# Mutating a minibinder against a YgjP-like metallopeptidase domain

The target was the YgjP-like metallopeptidase domain-containing protein from Methylococcales.

Target sequence: MEHSLPPYRLRRSPRAKYLRLLIRPDGIEVVVPTGLSDATVLAFVRQHGGWAQARLEELLARLAKLRQGQAERFPAEGGSVPLEGRETPLFIEETGGSRIRVSLEDQGLRLILPRTCGADRDRYVRDALFGWMKRRLPGRVTELIERHAPLHGLYPRQLRIKSMRTRWGSCGPANDINLNWLLGLAPLSVLEYVVVHELCHIRHRNHSRDFWELVAAHLPDWRQERQWLEAHGGGLIQRFDPAFR

Starting binder sequence: MEIKTAKELLDSLSPEDREEFLDVLRETIDDEAEEGELDPDAAAVLAVKPGKGFVFFFSLEGFFWI

Folding the sequences together gives this model.
Amino acid sequence: MEHSLPPYRLRRSPRAKYLRLLIRPDGIEVVVPTGLSDATVLAFVRQHGGWAQARLEELLARLAKLRQGQAERFPAEGGSVPLEGRETPLFIEETGGSRIRVSLEDQGLRLILPRTCGADRDRYVRDALFGWMKRRLPGRVTELIERHAPLHGLYPRQLRIKSMRTRWGSCGPANDINLNWLLGLAPLSVLEYVVVHELCHIRHRNHSRDFWELVAAHLPDWRQERQWLEAHGGGLIQRFDPAFR
Amino acid sequence: MEIKTAKELLDSLSPEDREEFLDVLRETIDDEAEEGELDPDAAAVLAVKPGKGFVFFFSLEGFFWI
């Protein structure tokens, strides 16, 4: 120890009864009860900061390993995107306006961007694709939910499309389903697997044998789709997720 | 990853410690919901009760069926 604490943010929460250390890619957050003294907080961080730093380093190493996938930085011009797992030509048109637009055409995906985006062009392209996928992906997922939900009564409350750094989906306690927008770039069978996976969490809040038997009842070949994500998912995250750096 | 998931830790605890851990889980989930979107894949949690000397180390991986 070099006499320094790891960098951290402090949050005093009126709801907290415990001191908690949360590890995220952007750093360490310490959450404490509102009335706790600064000295007690500092002692807690001194005692546990080594653990927190080690866990942060482990998380960042896992994310860096995902980046070692063959993905290159997203090309801003003349490239392609793997729409539903199929490489689709990307055509960028710069205009004098501030409008951002994405449309799928017979020849490929057309993006209209402001000419003033300059050095941030790659960020504008990623943001445009994200916004477009938030509009497109729910239709695909709704069709899958309509097919699968009735089979075992697995009805979600609502669907959200999100940017997620280390997950493809989640199911909340109110049965809200969240899906990574990057699933729109995976084969439809992979999207179906993730949808089924999250629907099954409505019944089983764990990854028990009963959970996987329910997944298999919906998709007997689910292991192939999980294997695809293990082999190719890191590449999609690294290529298209700006939070991944 | 060497730390236990919340599920694995819950299964390994005595009845008394299990009740305390469930309380920690509820606080973590409820408190972080007020702060917006928690990424359970990125979260590792250490929780300590002031003055009681207990510590839980776990990840939220697989737990956000919430």

All structures and binding changes came from computational predictions of the interface, not from measurement.

## Trial 1: Val24→Leu + Glu34→Lys + Leu60→Ala

The binder mutations Val24→Leu + Glu34→Lys + Leu60→Ala were strongly disfavored by the calculation. In the binder's second helix, Val24 had rested against target Tyr18 and Glu34 against target Arg15, while loop residue Leu60 had grazed target Arg167. A lysine beside an arginine may have caused repulsion, but the variant could not be placed reliably. The starting design remained the running best.

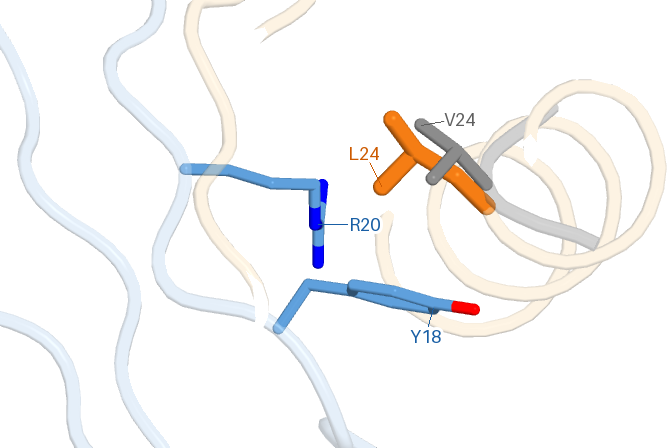
Val24→Leu laid onto the earlier pose near target Tyr18 and Arg20, with the old side chain gray, the new one orange and target residues blue. Each close-up shows one of several predicted models, with close polar atoms joined by dashes; a bond that most other predictions lack is treated as absent in the text.

## Trial 2: Glu34→Pro + Trp65→Tyr

Glu34→Pro + Trp65→Tyr was predicted to be neutral and was not kept. Target Arg15 lost its contact with binder position 34 and its salt bridge to binder Asp31. The aromatic ring at binder position 65 moved from target His201 to Trp168, and binder Asp41 met target Pro25. These gains and losses may have cancelled.

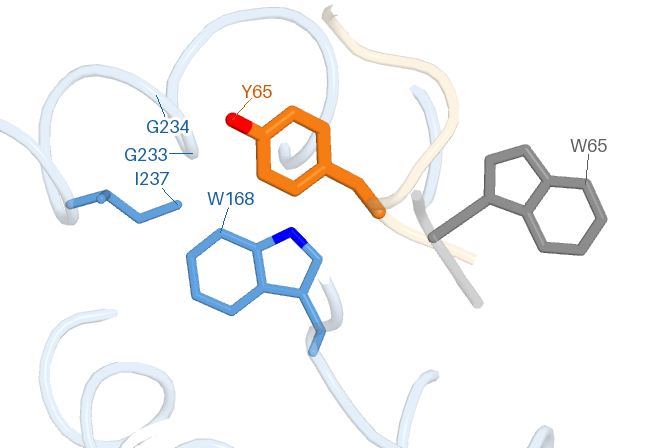
Trp65→Tyr in the new pose, with target Trp168, Gly233, Gly234 and Ile237.

## Trial 3: Leu10→Lys + Val24→Ala + Leu46→Ile

The calculation disfavored Leu10→Lys + Val24→Ala + Leu46→Ile. Binder Leu10 had made no lasting contact, whereas Leu46, in the first strand, had nestled among target Leu21, Phe44, His48 and Trp51. Shortening binder Val24 may have cost packing against target Tyr18, although the new pose was too uncertain to tell.

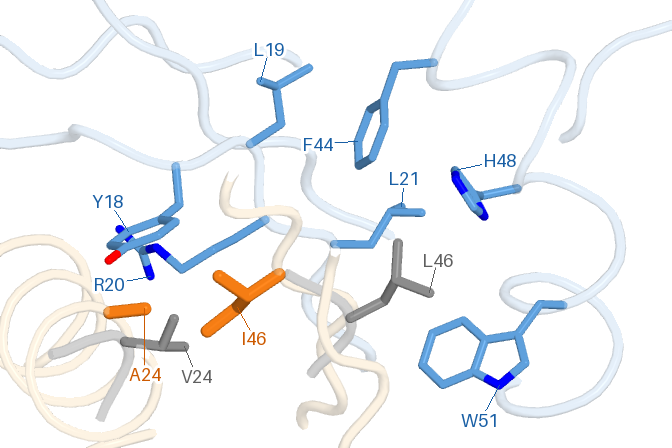
Leu46→Ile + Val24→Ala on the earlier pose, with target Tyr18, Leu21, Phe44, His48 and Trp51.

## Trial 4: Val48→Leu + Phe57→Glu + Trp65→Phe

Val48→Leu + Phe57→Glu + Trp65→Phe was predicted to be strongly deleterious. The original side chains had lain against target Phe44, Trp51 and His201, respectively, and no dependable pose emerged for their replacements. Exchanging aromatic packing for a charge in the binder's second strand was a plausible cost, but that mutation was not tested alone.

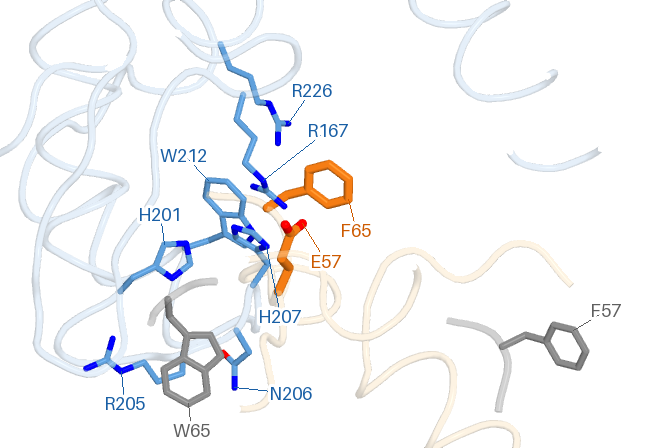
Trp65→Phe + Phe57→Glu on the earlier pose, with target residues including Arg167, His201 and Trp212.

## Trial 5: Glu27→Asp + Asp31→Asn + Asp41→Met

Glu27→Asp + Asp31→Asn + Asp41→Met was disfavored by the calculation. Binder Glu27 had formed a salt bridge with target Arg20, and binder Asp31 with target Arg11, Arg15 and Arg20. Binder Asp41 had been peripheral. The variant's placement was unresolved, but shortening one acid and neutralizing the other probably suited this basic patch poorly.

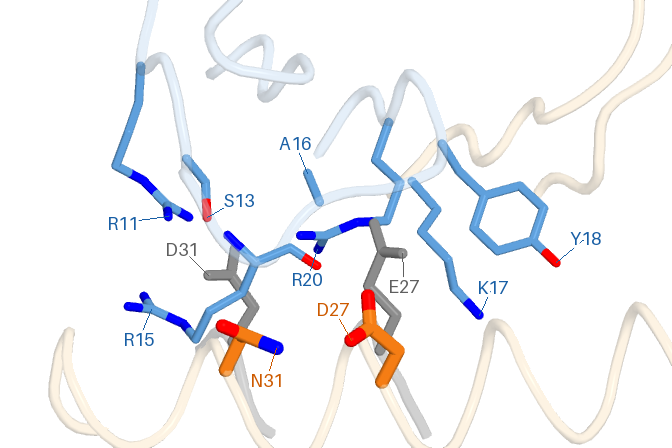
Glu27→Asp + Asp31→Asn on the earlier pose, with target Arg11, Ser13, Arg15 and Arg20.

## Trial 6: Val24→Ala + Ala43→Val + Val48→Phe

A deleterious effect was predicted for Val24→Ala + Ala43→Val + Val48→Phe. The binder's original valines had contacted target Tyr18 and Phe44, and binder Ala43 had only brushed target Ile23. Lost packing from the alanine or crowding by the phenylalanine was conceivable, with no trustworthy pose to distinguish them.

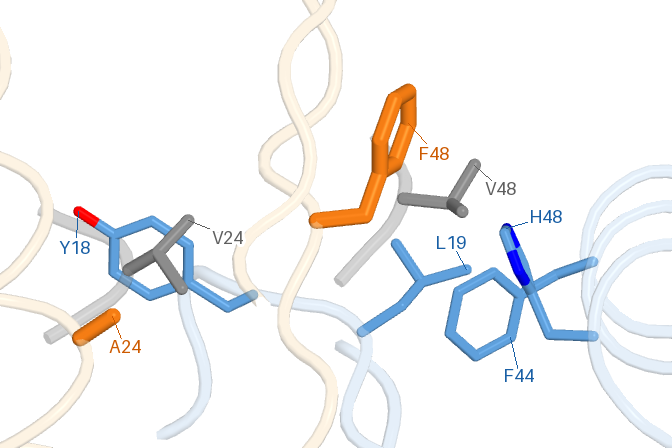
Val48→Phe + Val24→Ala with target Tyr18, Leu19, Phe44 and His48.

## Trial 7: Ala42→Tyr + Ile66→Leu

The calculation favored Ala42→Tyr + Ile66→Leu, which became the running best. At the binder's C-terminus, Ile66 had lacked a stable partner. Leu66 settled against target Trp168, Tyr193, His197 and Leu229, with a backbone hydrogen bond to Tyr193. Binder Tyr42, like the alanine before it, only skimmed target Ile23. Covering a largely nonpolar patch with the leucine may have helped, but the pose also shifted and neither mutation was isolated.

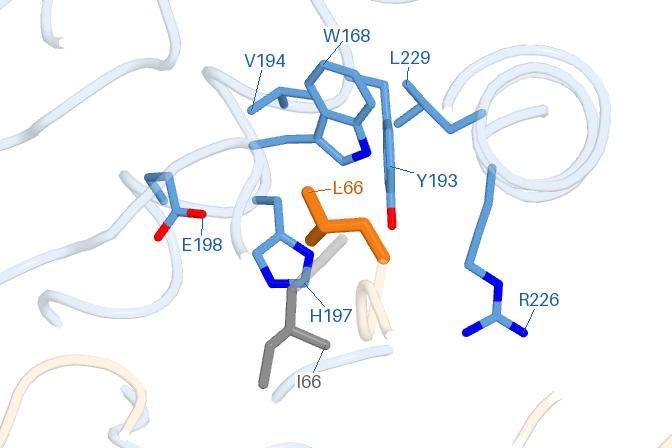
Ile66→Leu in the new pose, with target Trp168, Tyr193, His197 and Leu229.

## Trial 8: Ala33→Glu + Val48→Lys

Ala33→Glu + Val48→Lys was strongly disfavored by the calculation. Binder Ala33 had made no persistent contact, while binder Val48 had paired its backbone with target Leu19 and leaned on target Phe44. The variant had no reliable pose, and the old contacts did not explain so large a loss.

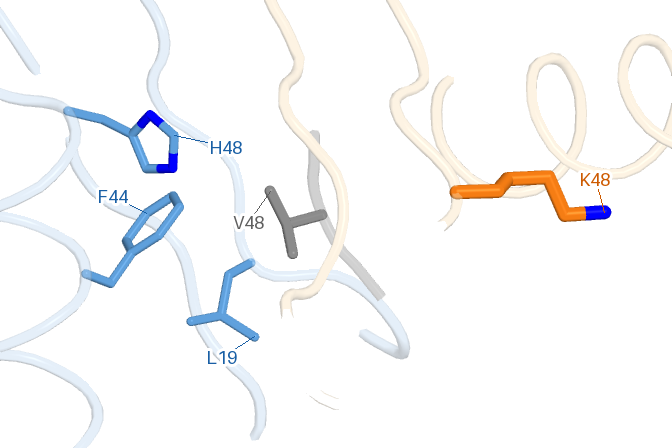
Val48→Lys on the earlier pose, with target Leu19, Phe44 and His48.

## Trial 9: Val24→Ala + Glu37→Lys + Phe64→Leu

Val24→Ala + Glu37→Lys + Phe64→Leu was predicted to be deleterious. In the binder's loops, Glu37 had just reached target Arg167, and Phe64 had covered target Thr166, Trp168 and Ile237. The new arrangement was uncertain. Another setback involving binder Val24 suggested, without proving, that its contact with target Tyr18 mattered.

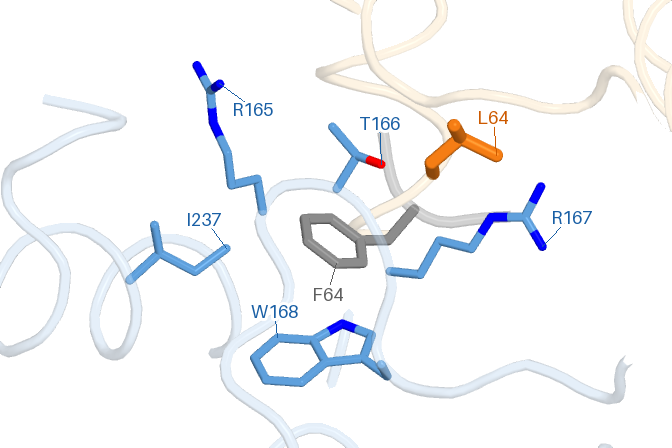
Phe64→Leu on the earlier pose, with target Thr166, Arg167, Trp168 and Ile237.

## Trial 10: Glu35→Arg + Glu37→Lys + Ala44→Met

Predicted to be beneficial, Glu35→Arg + Glu37→Lys + Ala44→Met was carried forward. Binder Met44 kept the strand's backbone bond to target Ile23, and its longer side chain also reached target Arg55 and Leu59. Binder Arg35 and Lys37 formed salt bridges with target Glu29 and Asp26, respectively, despite nearby target arginines.

Target Arg15, formerly paired with binder Glu35, now paired with binder Glu34, and binder Asp39 bridged to target Arg165. The added packing and charge pairing apparently outweighed hydrogen bonds lost at target Tyr18 and Ser13.

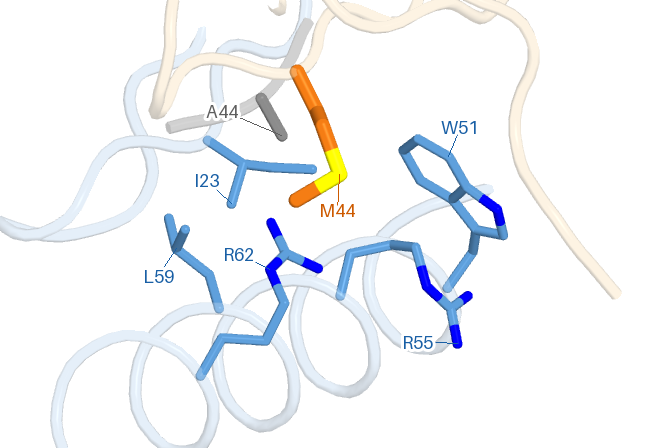
Ala44→Met with target Ile23, Trp51, Arg55, Leu59 and Arg62.

## Trial 11: Tyr42→Met + Ala47→Gln

The calculation strongly disfavored Tyr42→Met + Ala47→Gln. Binder Tyr42 had by then come to lie against target Pro25, Leu59 and Leu63, while binder Ala47 had lightly contacted target Leu19 and Arg20. Losing the ring or enlarging a residue in the paired strand might have hurt, but no credible pose settled the question.

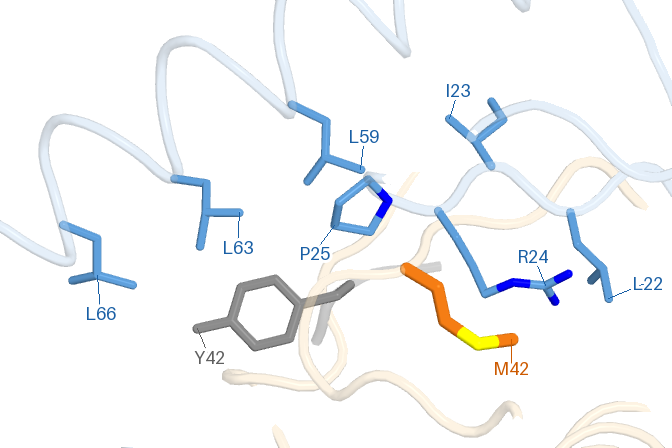
Tyr42→Met with target Ile23, Pro25, Leu59, Leu63 and Leu66.

## Trial 12: Glu20→Lys + Asp23→Ile

Glu20→Lys + Asp23→Ile was predicted to be strongly deleterious. Both acids of the binder's helix had pressed against target Tyr18, with Glu20 hydrogen-bonding to it and Asp23 also forming a salt bridge to target Lys17. Their replacements scarcely reached the tyrosine, and binder Phe64 lost contact with target Ile237. The pair of acids probably helped seat the helix.

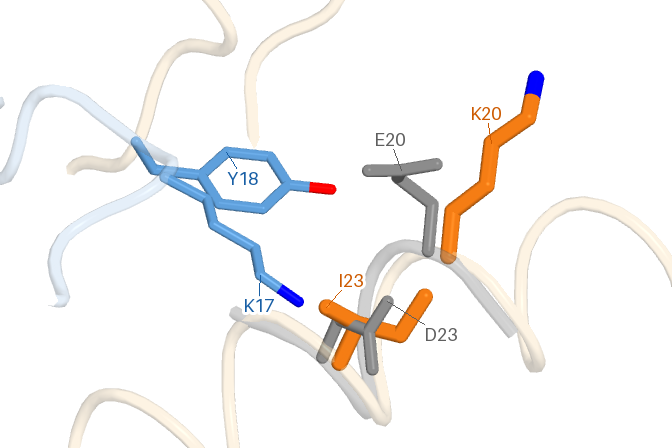
Asp23→Ile + Glu20→Lys with target Lys17 and Tyr18.

## Trial 13: Leu46→Ile + Val48→Lys

Leu46→Ile + Val48→Lys was favored by the calculation and became the running best. Both strand positions kept their backbone bonds. Binder Ile46 added side-chain contact with target Leu21 to the packing against target Phe44, His48 and Trp51. Binder Lys48 still lay against target Phe44, presumably through its aliphatic stem.

Binder Glu27 regained its hydrogen bond to the backbone of target Tyr18 and binder Phe57 met target His48, although binder Val45 left target Leu22. Both mutations had appeared in disfavored combinations, so their context evidently mattered.

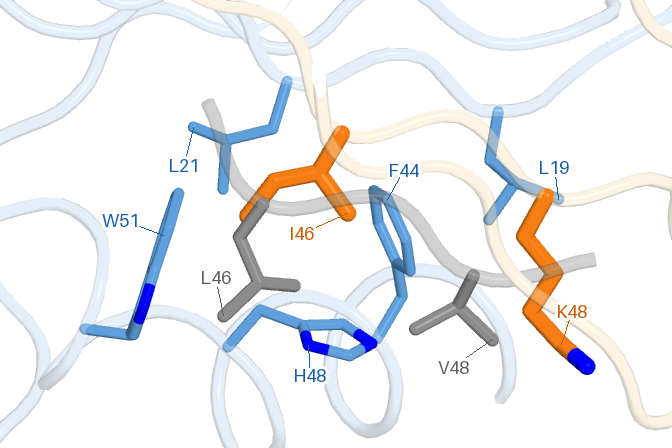
Leu46→Ile + Val48→Lys with target Leu19, Leu21, Phe44, His48 and Trp51.

## Trial 14: Glu32→Leu + Ala33→Glu + Phe64→Leu

A beneficial effect was predicted for Glu32→Leu + Ala33→Glu + Phe64→Leu, and all were kept. Replacing binder Glu32 sacrificed a salt bridge to target Arg24 but removed a like charge beside target Glu29. Binder Glu33 bridged to target Arg167, where alanine had offered nothing. Binder Leu64 fitted against target Thr166, Trp168 and Ile237, whereas the phenylalanine had most recently rested on target Arg167. Charge matching and packing may both have contributed.

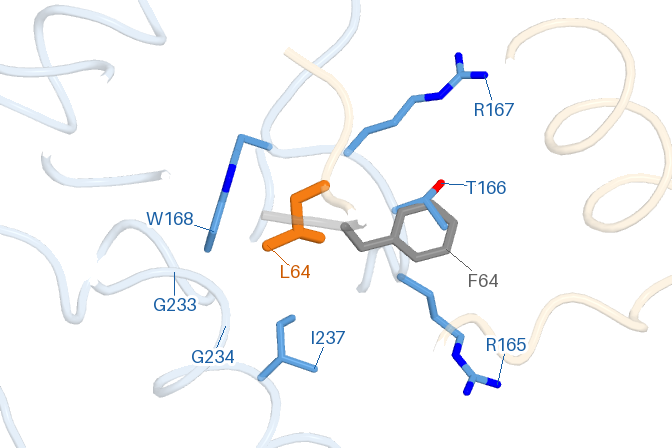
Phe64→Leu in the new pose, with target Thr166, Arg167, Trp168 and Ile237.

## Trial 15: Ile3→Val + Leu66→Lys

The calculation disfavored Ile3→Val + Leu66→Lys. Binder position 3 stayed against target Trp51. Binder Lys66 gained a salt bridge to target Glu198 but gave up the leucine's packing with target Trp168, Val194 and His197, and binder Glu27 lost its bond to target Tyr18. The new ion pair seemingly could not repay those losses.

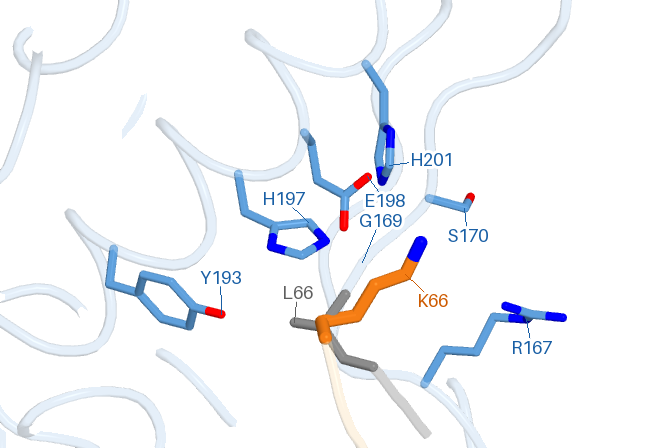
Leu66→Lys with target Tyr193, His197, Glu198 and His201.

## Trial 16: Ile29→Val + Arg35→Gln + Tyr42→Lys

Ile29→Val + Arg35→Gln + Tyr42→Lys was predicted to be neutral, leaving the running best unchanged. Binder Val29 came just within reach of target Thr166, and binder Gln35 lacked the salt bridge to target Glu29. Binder Lys42 retained contact with target Pro25 and Leu63 but not target Leu59 and Leu66. The contacts did not explain why these losses were tolerated.

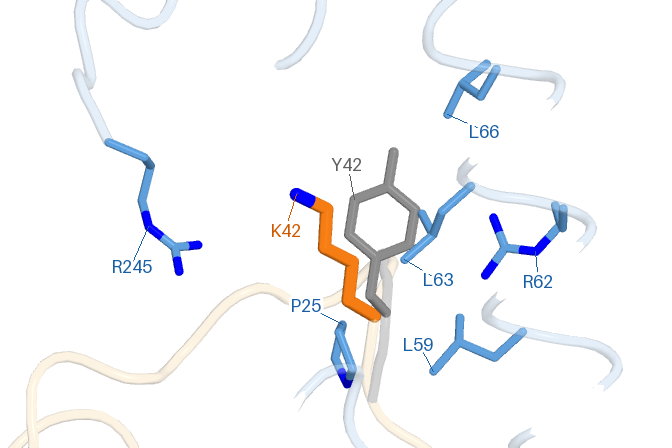
Tyr42→Lys with target Pro25, Leu59, Arg62, Leu63 and Leu66.

## The final design and what the predictions favored

The overall best design came from trial 14 and carried the mutations of trials 7, 10, 13 and 14. The calculation strongly favored it over the start, and its interface was predicted with confidence.

Final binder sequence: MEIKTAKELLDSLSPEDREEFLDVLRETIDDLEERGKLDPDYAMVIAKKPGKGFVFFFSLEGFLWL

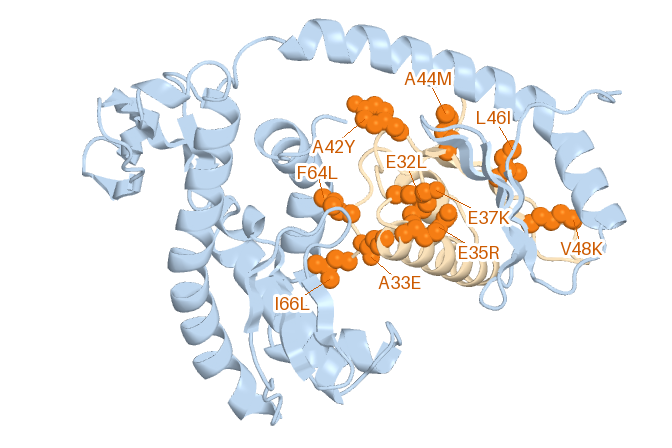
The whole final complex, with the target pale blue, the binder pale orange and side chains that differ from the start as orange spheres.

The predictions favored a binder strand whose positions 44, 46 and 48 paired with the backbone of target Ile23, Leu21 and Leu19. Its side chains supplied nonpolar surface: a long methionine at 44, a branched aliphatic residue at 46, and valine or, in a suitable context, lysine at 48. Near the binder's C-terminus, the favored design placed leucines at 64 and 66 around target Trp168.

Along the binder's second helix, the predictions favored acids at 20 and 23 and valine at 24 around target Tyr18, with acids at 27, 31, 33 and 34 facing target arginines. Binder positions 35 and 42 appeared more tolerant.

Because mutations always came in groups, the changes to avoid were inferences too. On the binder, the predictions argued against altering the acids at 20, 23, 27 and 31, resizing Val24, and replacing Phe57 or Leu66 with a charged residue.